Researcher: The target is small ribosomal subunit protein uS9A: MSAVPSVQTFGKKKSATAVAHVKAGKGLIKVNGSPITLVEPEILRFKVYEPLLLVGLDKFSNIDIRVRVTGGGHVSQVYAIRQAIAKGLVAYHQKYVDEQSKNELKKAFTSYDRTLLIADSRRPEPKKFGGKGARSRFQKSYR

The starting design is a 63-residue minibinder: GEREEGLRTAEELIRIARRANISEEARRMALEMLELIREQLRRGIGVRRKLRLLRAALRRAEQ

The predicted pose of the binder on its target:
């Protein structure tokens, strides 16, 4: 089986997780088996279009994108999908086009809305390592 | 004024999308985006940013 250029990326927002498979193709873009033009809710549909329009309609005519999204609500899923697609386009350009086109795309995404590429991060346990393990200082009052 | 200008811009972009050198899937998607934008314009919903982004994408494909 000849290798077809392909990459897999992930987008996340709250409890929503999206996986994008980007490969050489003819511009087919689906979300959970349905065309991207049917993403609900309609008022947020343009949000998933943003990475496609920023890369250029001529640039994605040679790729197919398939996204699976689970978890979260409609809003979170929309943002997870858009992040997965944006990361997938960057990864595809890095691996199969060239570094200059990847850097230009990354810059365009970041200038428009950096959440296209930056995952929403929680504050997990920020005190795992404070860099200062010893408790010799006592900023609060002494106990 | 502004609604009429937006509708005229959308019609121009529809003509560009029909003849752009892009895949049939990309063309269908662009036309569906533009139809949604026209409907939003008729309802008085602001679409200026959406039109600017779509115009830029289509003019790059038009060359």
């Amino acid at each position: 089986m000849s290798a077809v250029p392909s990459v897999q990326t992930f987008g996340k927002k709250k409890s929503a997780t999206a996986v994008a498979h980007v490969k050489a193709g003819k511009g087919l873009i689906k979300v959970n088996g349905s065309p991207i033009t049917l993403v609900e809710p309609e008022i947020l549909r343009f949000k998933v279009y943003e990475p496609l329009l920023l890369v250029g309609l001529d640039k994605f005519s040679n790729i197919d994108i398939r996204v699976r999204v689970t978890g979260g609500g409609h809003v979170s899923q929309v943002y997870a999908i858009r992040q997965a697609i944006a990361k997938g386009l960057v990864a595809y350009h890095q691996k199969y086009v060239d570094e200059q086109s990847k850097n230009e795309l990354k810059k365009a995404f970041t200038s428009y809305d950096r959440t296209l590429l930056i995952a929403d991060s929680r504050r997990p346990e920020p005190k795992k390592f404070g860099g200062k393990g010893a408790r010799s200082r006592f900023q609060k009052s002494y106990r | 004024g502004e609604r009429e200008e937006g509708l005229r811009t959308a019609e121009e972009l529809i003509r560009i999308a029909r003849r752009a050198n892009i895949s049939e899937e990309a063309r269908r998607m662009a036309l569906e985006m533009l139809e949604l934008i026209r409907e939003q314009l008729r309802r008085g919903i602001g679409v200026r940013r959406k039109l600017r982004l779509l115009r830029a994408a289509l003019r790059r494909a038009e060359q």

Where do they meet?

Modeller: The binder's second and third helices lie against a largely helical target surface, where hydrophobic F46, Y49, L53, L54, L57 and F60 are flanked by charged E42, R45, K47 and E50. Every structure and binding outcome here is computed, not measured.

Researcher: Each trial edits the parent, the best design so far. What comes of A to R at position 26 and L to K at position 54?

Modeller: Predicted affinity falls sharply. In the parent, binder A26 touches target F60 and binder L54 touches target L53. The variant has no reliable pose, so its contacts are unknown, but long, charged side chains plausibly suit these greasy spots poorly.

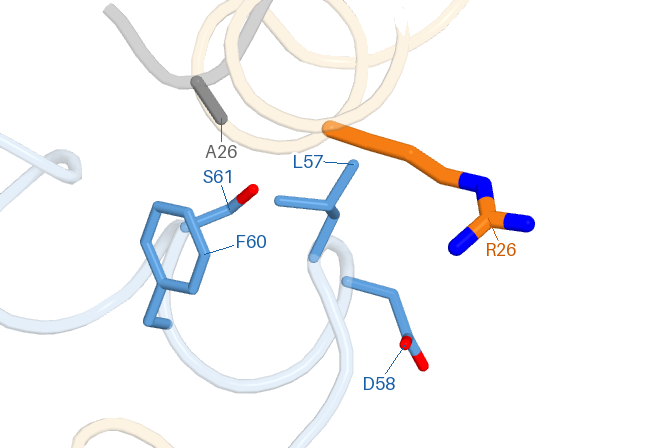
A to R at position 26, overlaid on the parent's pose near target L57, D58, F60 and S61, with the old side chain gray, the new orange and the target blue. Throughout, dashed lines are the polar contacts of just the one model drawn; the text counts only contacts that most of the models share.

Researcher: And I to A at position 37, with E to S at position 39?

Modeller: This is expected to be a stronger binder, and becomes the parent. Position 37 gives up its contact with target F46, while 39 has no lasting contact either way. Binder M29, A30 and I45 gain contacts with target I36, L57 and I43, though others go. Less bulk may let the helix settle differently, but neither edit is isolated.

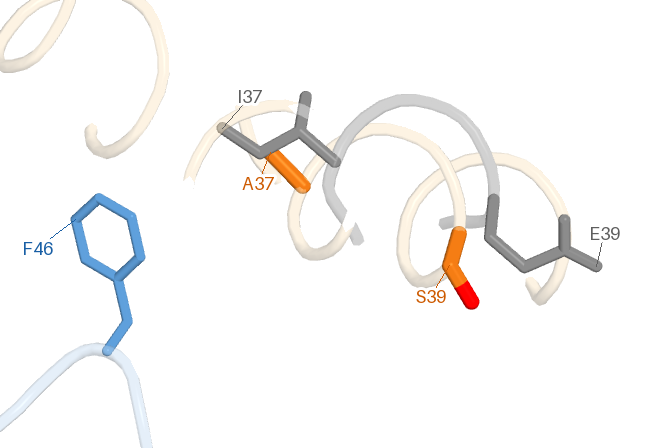
I to A at position 37 and E to S at position 39, with target F46.

Researcher: What about L to Y at position 36 and R to N at position 43?

Modeller: Predicted affinity decreases steeply. Binder L36 lies against target E42 and R45; tyrosine hydrogen-bonds to the E42 backbone and reaches F46, but leaves R45. Binder R43's salt bridge to target E42 disappears with the shorter, neutral asparagine. Either loss could matter.

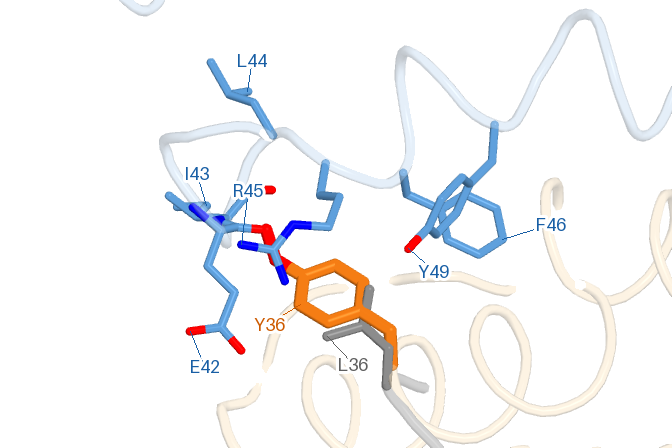
L to Y at position 36, with target E42, R45, F46 and Y49.

Researcher: Suppose L to Y at position 36 comes with L to Y at position 7.

Modeller: That is expected to be a much weaker binder. Position 7, in the first helix, stays off the target, and binder Y36 keeps only target E42. The contacts newly gained by binder M29, A30 and I45 vanish, suggesting that the ring disturbs the wider fit.

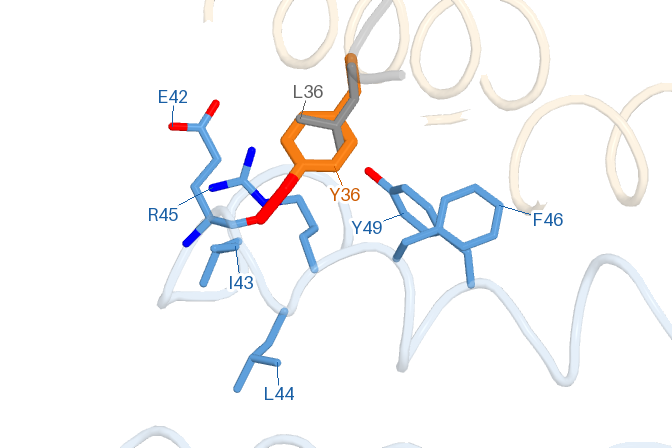
L to Y at position 36, near target E42, R45, F46 and Y49.

Researcher: How about G to S at position 1 and E to R at position 35?

Modeller: Predicted affinity rises, and both edits carry forward. Neither position holds a steady target contact before or after, and binder A57 loses touch with target L53, so the contacts don't explain the gain.

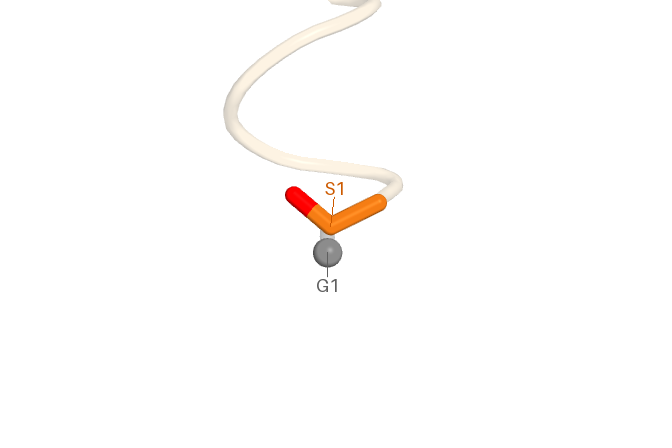
G to S at position 1, with no target residue close enough to draw.

Researcher: Next is E to N at position 25, with K to E at position 50.

Modeller: Predicted affinity increases, making this the parent. Binder E25 rested against target G27, whereas asparagine's amide hydrogen-bonds to the backbone of target K26 in the same loop. Binder position 50 touches target F46 with either charge. The new bond may help, though the edits aren't separated.

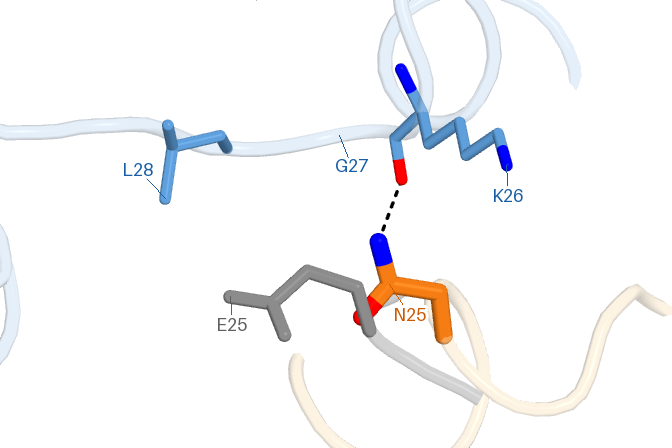
E to N at position 25, with target K26, G27 and L28.

Researcher: What do L to F at position 36 and A to I at position 37 do?

Modeller: They lower predicted affinity. In this parent, binder L36 spans target E42, R45 and F46, but phenylalanine touches only E42. Position 37 meets target F46 as either residue. Binder Q40 also loses its hydrogen bond to the target's E42 backbone, perhaps because two larger neighbours crowd the site.

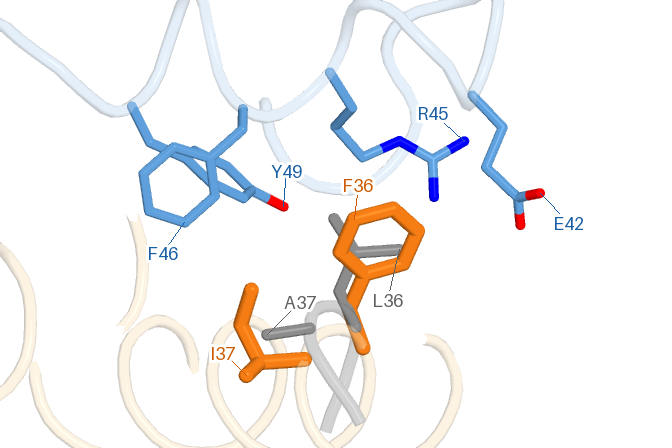
L to F at position 36 and A to I at position 37, with target E42, R45, F46 and Y49.

Researcher: And L to Y at position 36, with G to D at position 46?

Modeller: A large fall in predicted affinity follows. Tyrosine bonds to the target's E42 backbone but drops R45, while binder Q40 loses its own bond to that backbone. Binder position 46, in a loop, makes no steady contact either way. Three different pairings now cast suspicion on tyrosine.

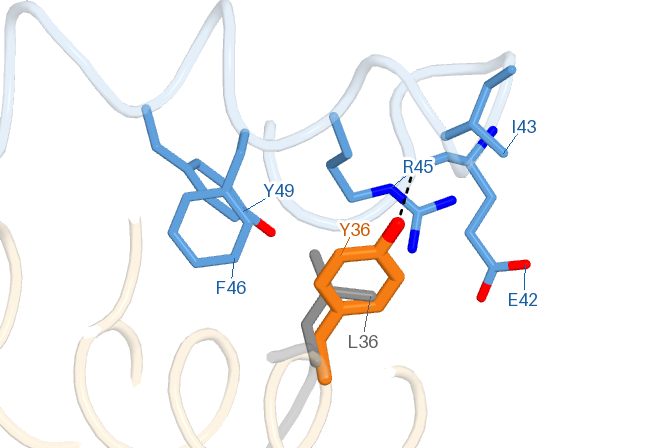
L to Y at position 36, beside target E42, I43, R45, F46 and Y49.

Researcher: Take A to M at position 26 and L to E at position 53.

Modeller: The variant is expected to be a weaker binder. Methionine extends alanine's contact with target L57 to neighbours including I29, L52 and F60. But binder L53 nestles among target E50, L53, L54 and Y112, and glutamate keeps only L53. A charge in that mostly hydrophobic hollow may outweigh the added packing.

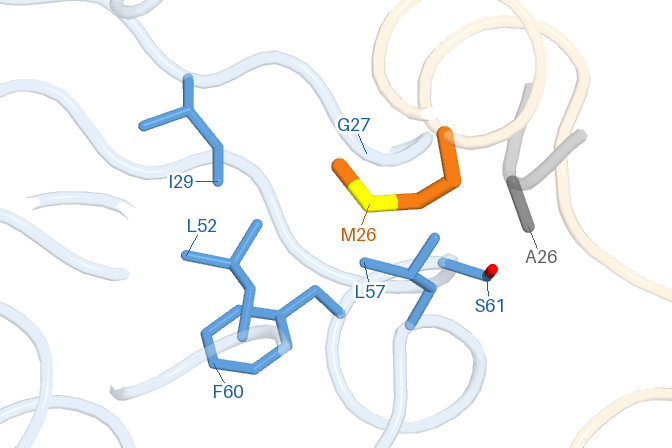
A to M at position 26, with target I29, L52, L57 and F60.

Researcher: What of L to H at position 36 and E to M at position 50?

Modeller: Predicted affinity falls a long way. Histidine retains target E42 and R45 but lets go of F46, as does binder L54. Methionine at 50 keeps target F46 and adds Y49. The polar ring may cover F46 less well than leucine.

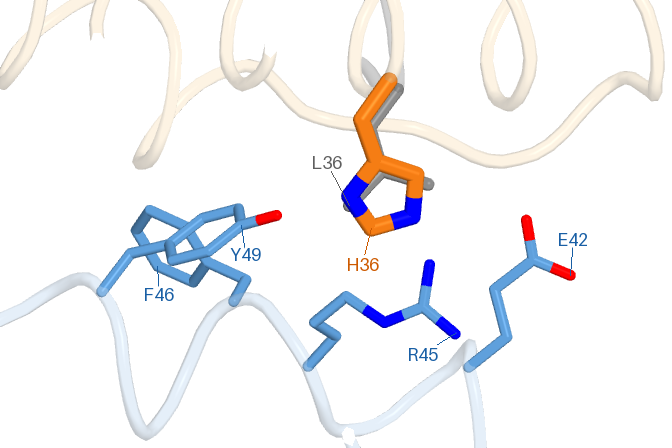
L to H at position 36, with target E42, R45, F46 and Y49.

Researcher: And L to E at position 36, with A to L at position 57?

Modeller: Predicted affinity decreases greatly. Glutamate forms a salt bridge with target R45 and keeps F46, but loses E42. Leucine at 57 adds target G56 to alanine's contact with L57. However, binder L54 and L58 lose hydrophobic contacts, and binder E50 nears the like-charged target E50, which may cost more than the bridge repays.

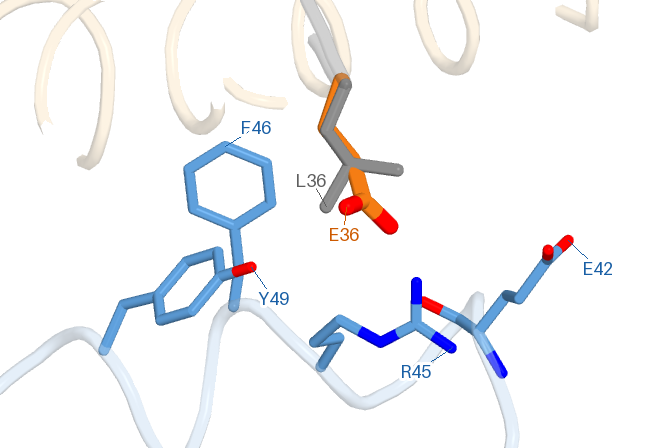
L to E at position 36, with target E42, R45, F46 and Y49.

Researcher: How do R to K at position 49 and L to P at position 53 fare?

Modeller: The result is expected to be a far weaker binder. Lysine, like arginine, touches target Y112 and sits near positive K47. Proline loses leucine's reach to target E50 and Y112. Lacking a backbone NH, it probably also distorts the third helix.

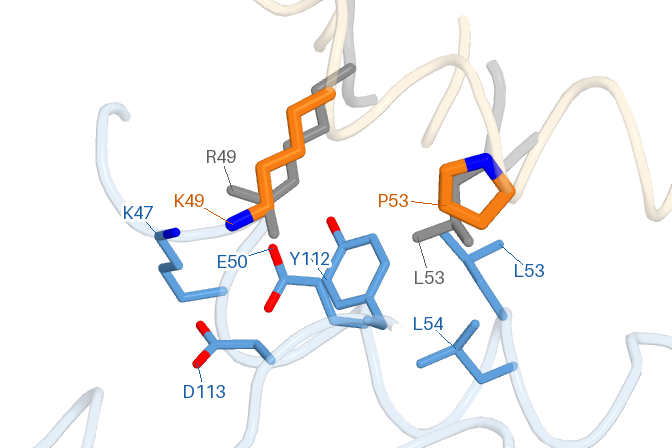
L to P at position 53 and R to K at position 49, with target K47, E50, L53, L54 and Y112.

Researcher: What about A to V at position 37 and L to M at position 53?

Modeller: Predicted affinity is essentially unchanged, and the parent stays. Valine still touches target F46, and methionine keeps all of leucine's partners, as suits a flexible hydrophobe of similar size. Binder L36 loses target F46 and binder Q40 loses its hydrogen bond, without evident net cost.

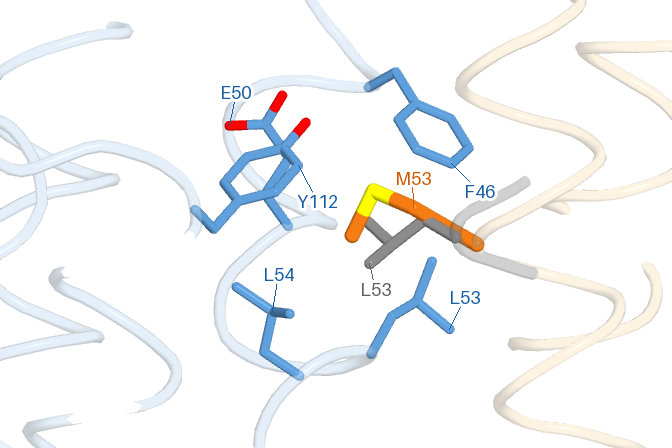
L to M at position 53, with target F46, E50, L53, L54 and Y112.

Researcher: Then L to I at position 36 and A to G at position 37?

Modeller: Predicted affinity falls heavily. Isoleucine keeps target R45 but trades E42 and F46 for Y49, while glycine only grazes the F46 that alanine touched. Binder N25 loses its hydrogen bond too. Both new residues favor helices less, so shape and stability may each suffer.

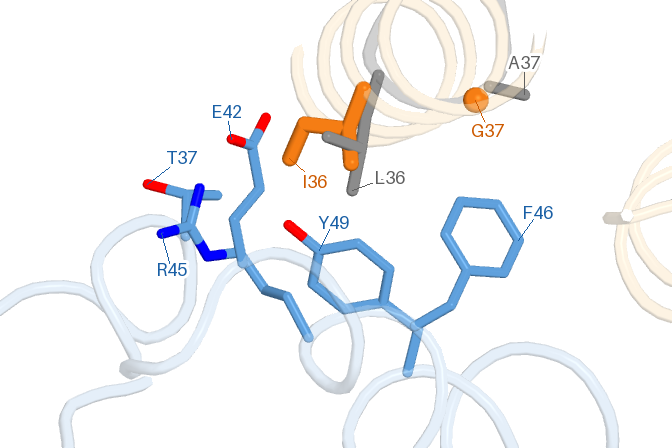
L to I at position 36 and A to G at position 37, with target E42, R45, F46 and Y49.

Researcher: Consider E to Q at position 32 and M to Y at position 33.

Modeller: Here predicted affinity decreases. Both keep their target partners: T37 for position 32, and F46, Y49 and L53 for 33. Binder A26 and M29 gain contacts, but binder Q40, I45 and L54 lose theirs around target E42, I43 and F46. The rigid ring may shift the helices.

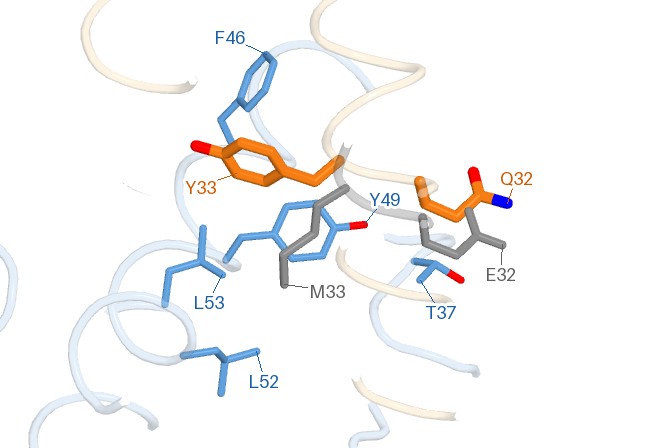
M to Y at position 33 and E to Q at position 32, with target T37, F46, Y49 and L53.

Researcher: And E to I at position 50, with L to F at position 53?

Modeller: That is expected to be a much weaker binder. Position 50 still touches target F46. Phenylalanine keeps target L53, L54 and Y112 but misses E50, while binder R49 leaves target Y112 and binder L54 leaves F46. The ring may be too bulky for this hollow.

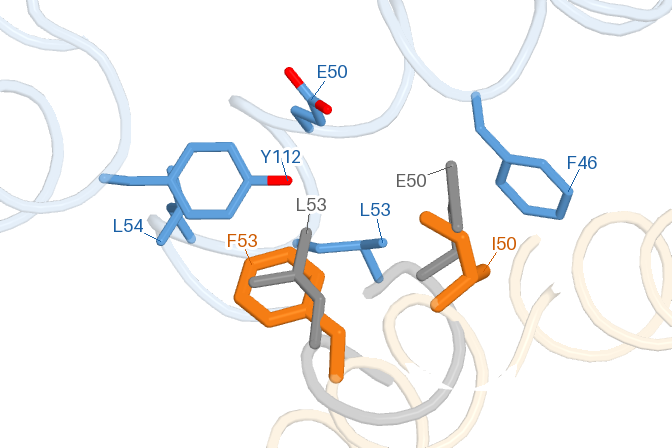
L to F at position 53 and E to I at position 50, with target F46, E50, L53, L54 and Y112.

Researcher: What follows from L to Q at position 36 and L to M at position 54?

Modeller: A fall in predicted affinity. Glutamine exchanges leucine's packing for hydrogen bonds to target Y49 and the T37 backbone. Methionine keeps target L53 but loses F46. The polar bonds apparently don't replace the lost hydrophobic cover.

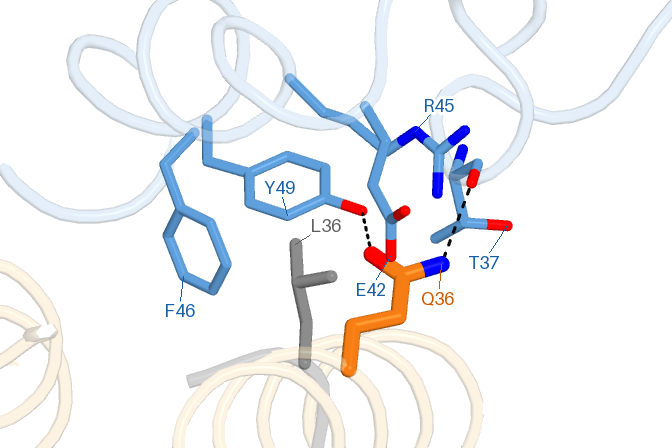
L to Q at position 36, with target T37, E42, R45, F46 and Y49.

Researcher: How about R to K at position 49 and E to K at position 50?

Modeller: Predicted affinity holds about level, so the parent remains. Position 49 keeps target Y112 and no longer sits close to K47; position 50 keeps target F46. This suggests that charge at 50 matters little, and points to proline in the earlier trial with lysine at 49.

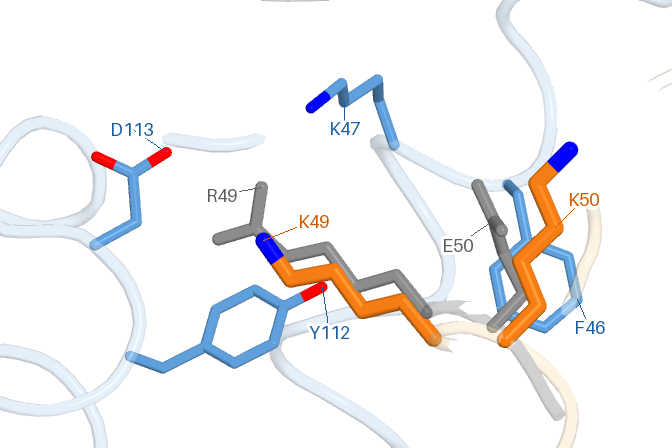
R to K at position 49 and E to K at position 50, with target F46, K47, Y112 and D113.

Researcher: And L to I at position 36, with L to W at position 58?

Modeller: Predicted affinity decreases sharply. Isoleucine keeps target F46 and gains Y49, but leaves E42 and R45. Tryptophan loses leucine's contact with target L57. Binder R52 replaces R49 at target Y112 and binder N25 loses its bond, suggesting a shifted fit.

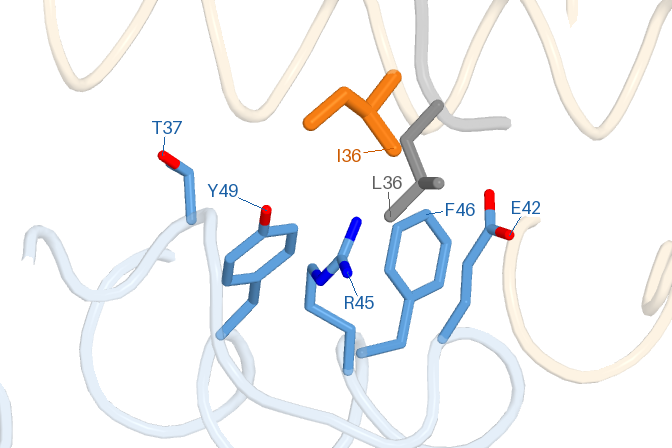
L to I at position 36, with target T37, E42, R45, F46 and Y49.

Researcher: Which design is best overall?

Modeller: The one from the sixth trial: SEREEGLRTAEELIRIARRANISENARRMALEMLRLARSQLRRGIGVRRELRLLRAALRRAEQ

It carries S1, N25, R35, A37, S39 and E50. Its modelled interface is confident, and it is expected to be a much stronger binder than the start.

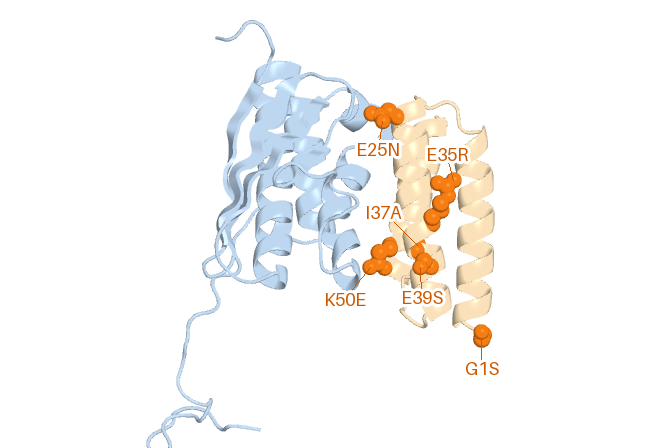
The final complex, with the target pale blue, the binder pale orange and side chains that differ from the start as orange spheres.

Researcher: So what does this target want?

Modeller: The predictions favor moderately sized aliphatic side chains over its hydrophobic surface, though paired edits leave individual credit uncertain. On the binder, keep leucine at 36, against target E42, R45 and F46, since every variant replacing it has lower predicted affinity. Use leucine or methionine at 53 for the hollow by target Y112, methionine at 33, leucines at 54 and 58, and alanine or valine at 37.

Around that core, the favored design has binder N25 and Q40 bonding to target backbone and binder R43 pairing with target E42, while binder position 50 accepts either charge. Avoid aromatic rings at 33, 36, 53 and 58, charges in the hydrophobic core, proline or glycine in the contacting helices, and trading snug packing for an extra polar bond.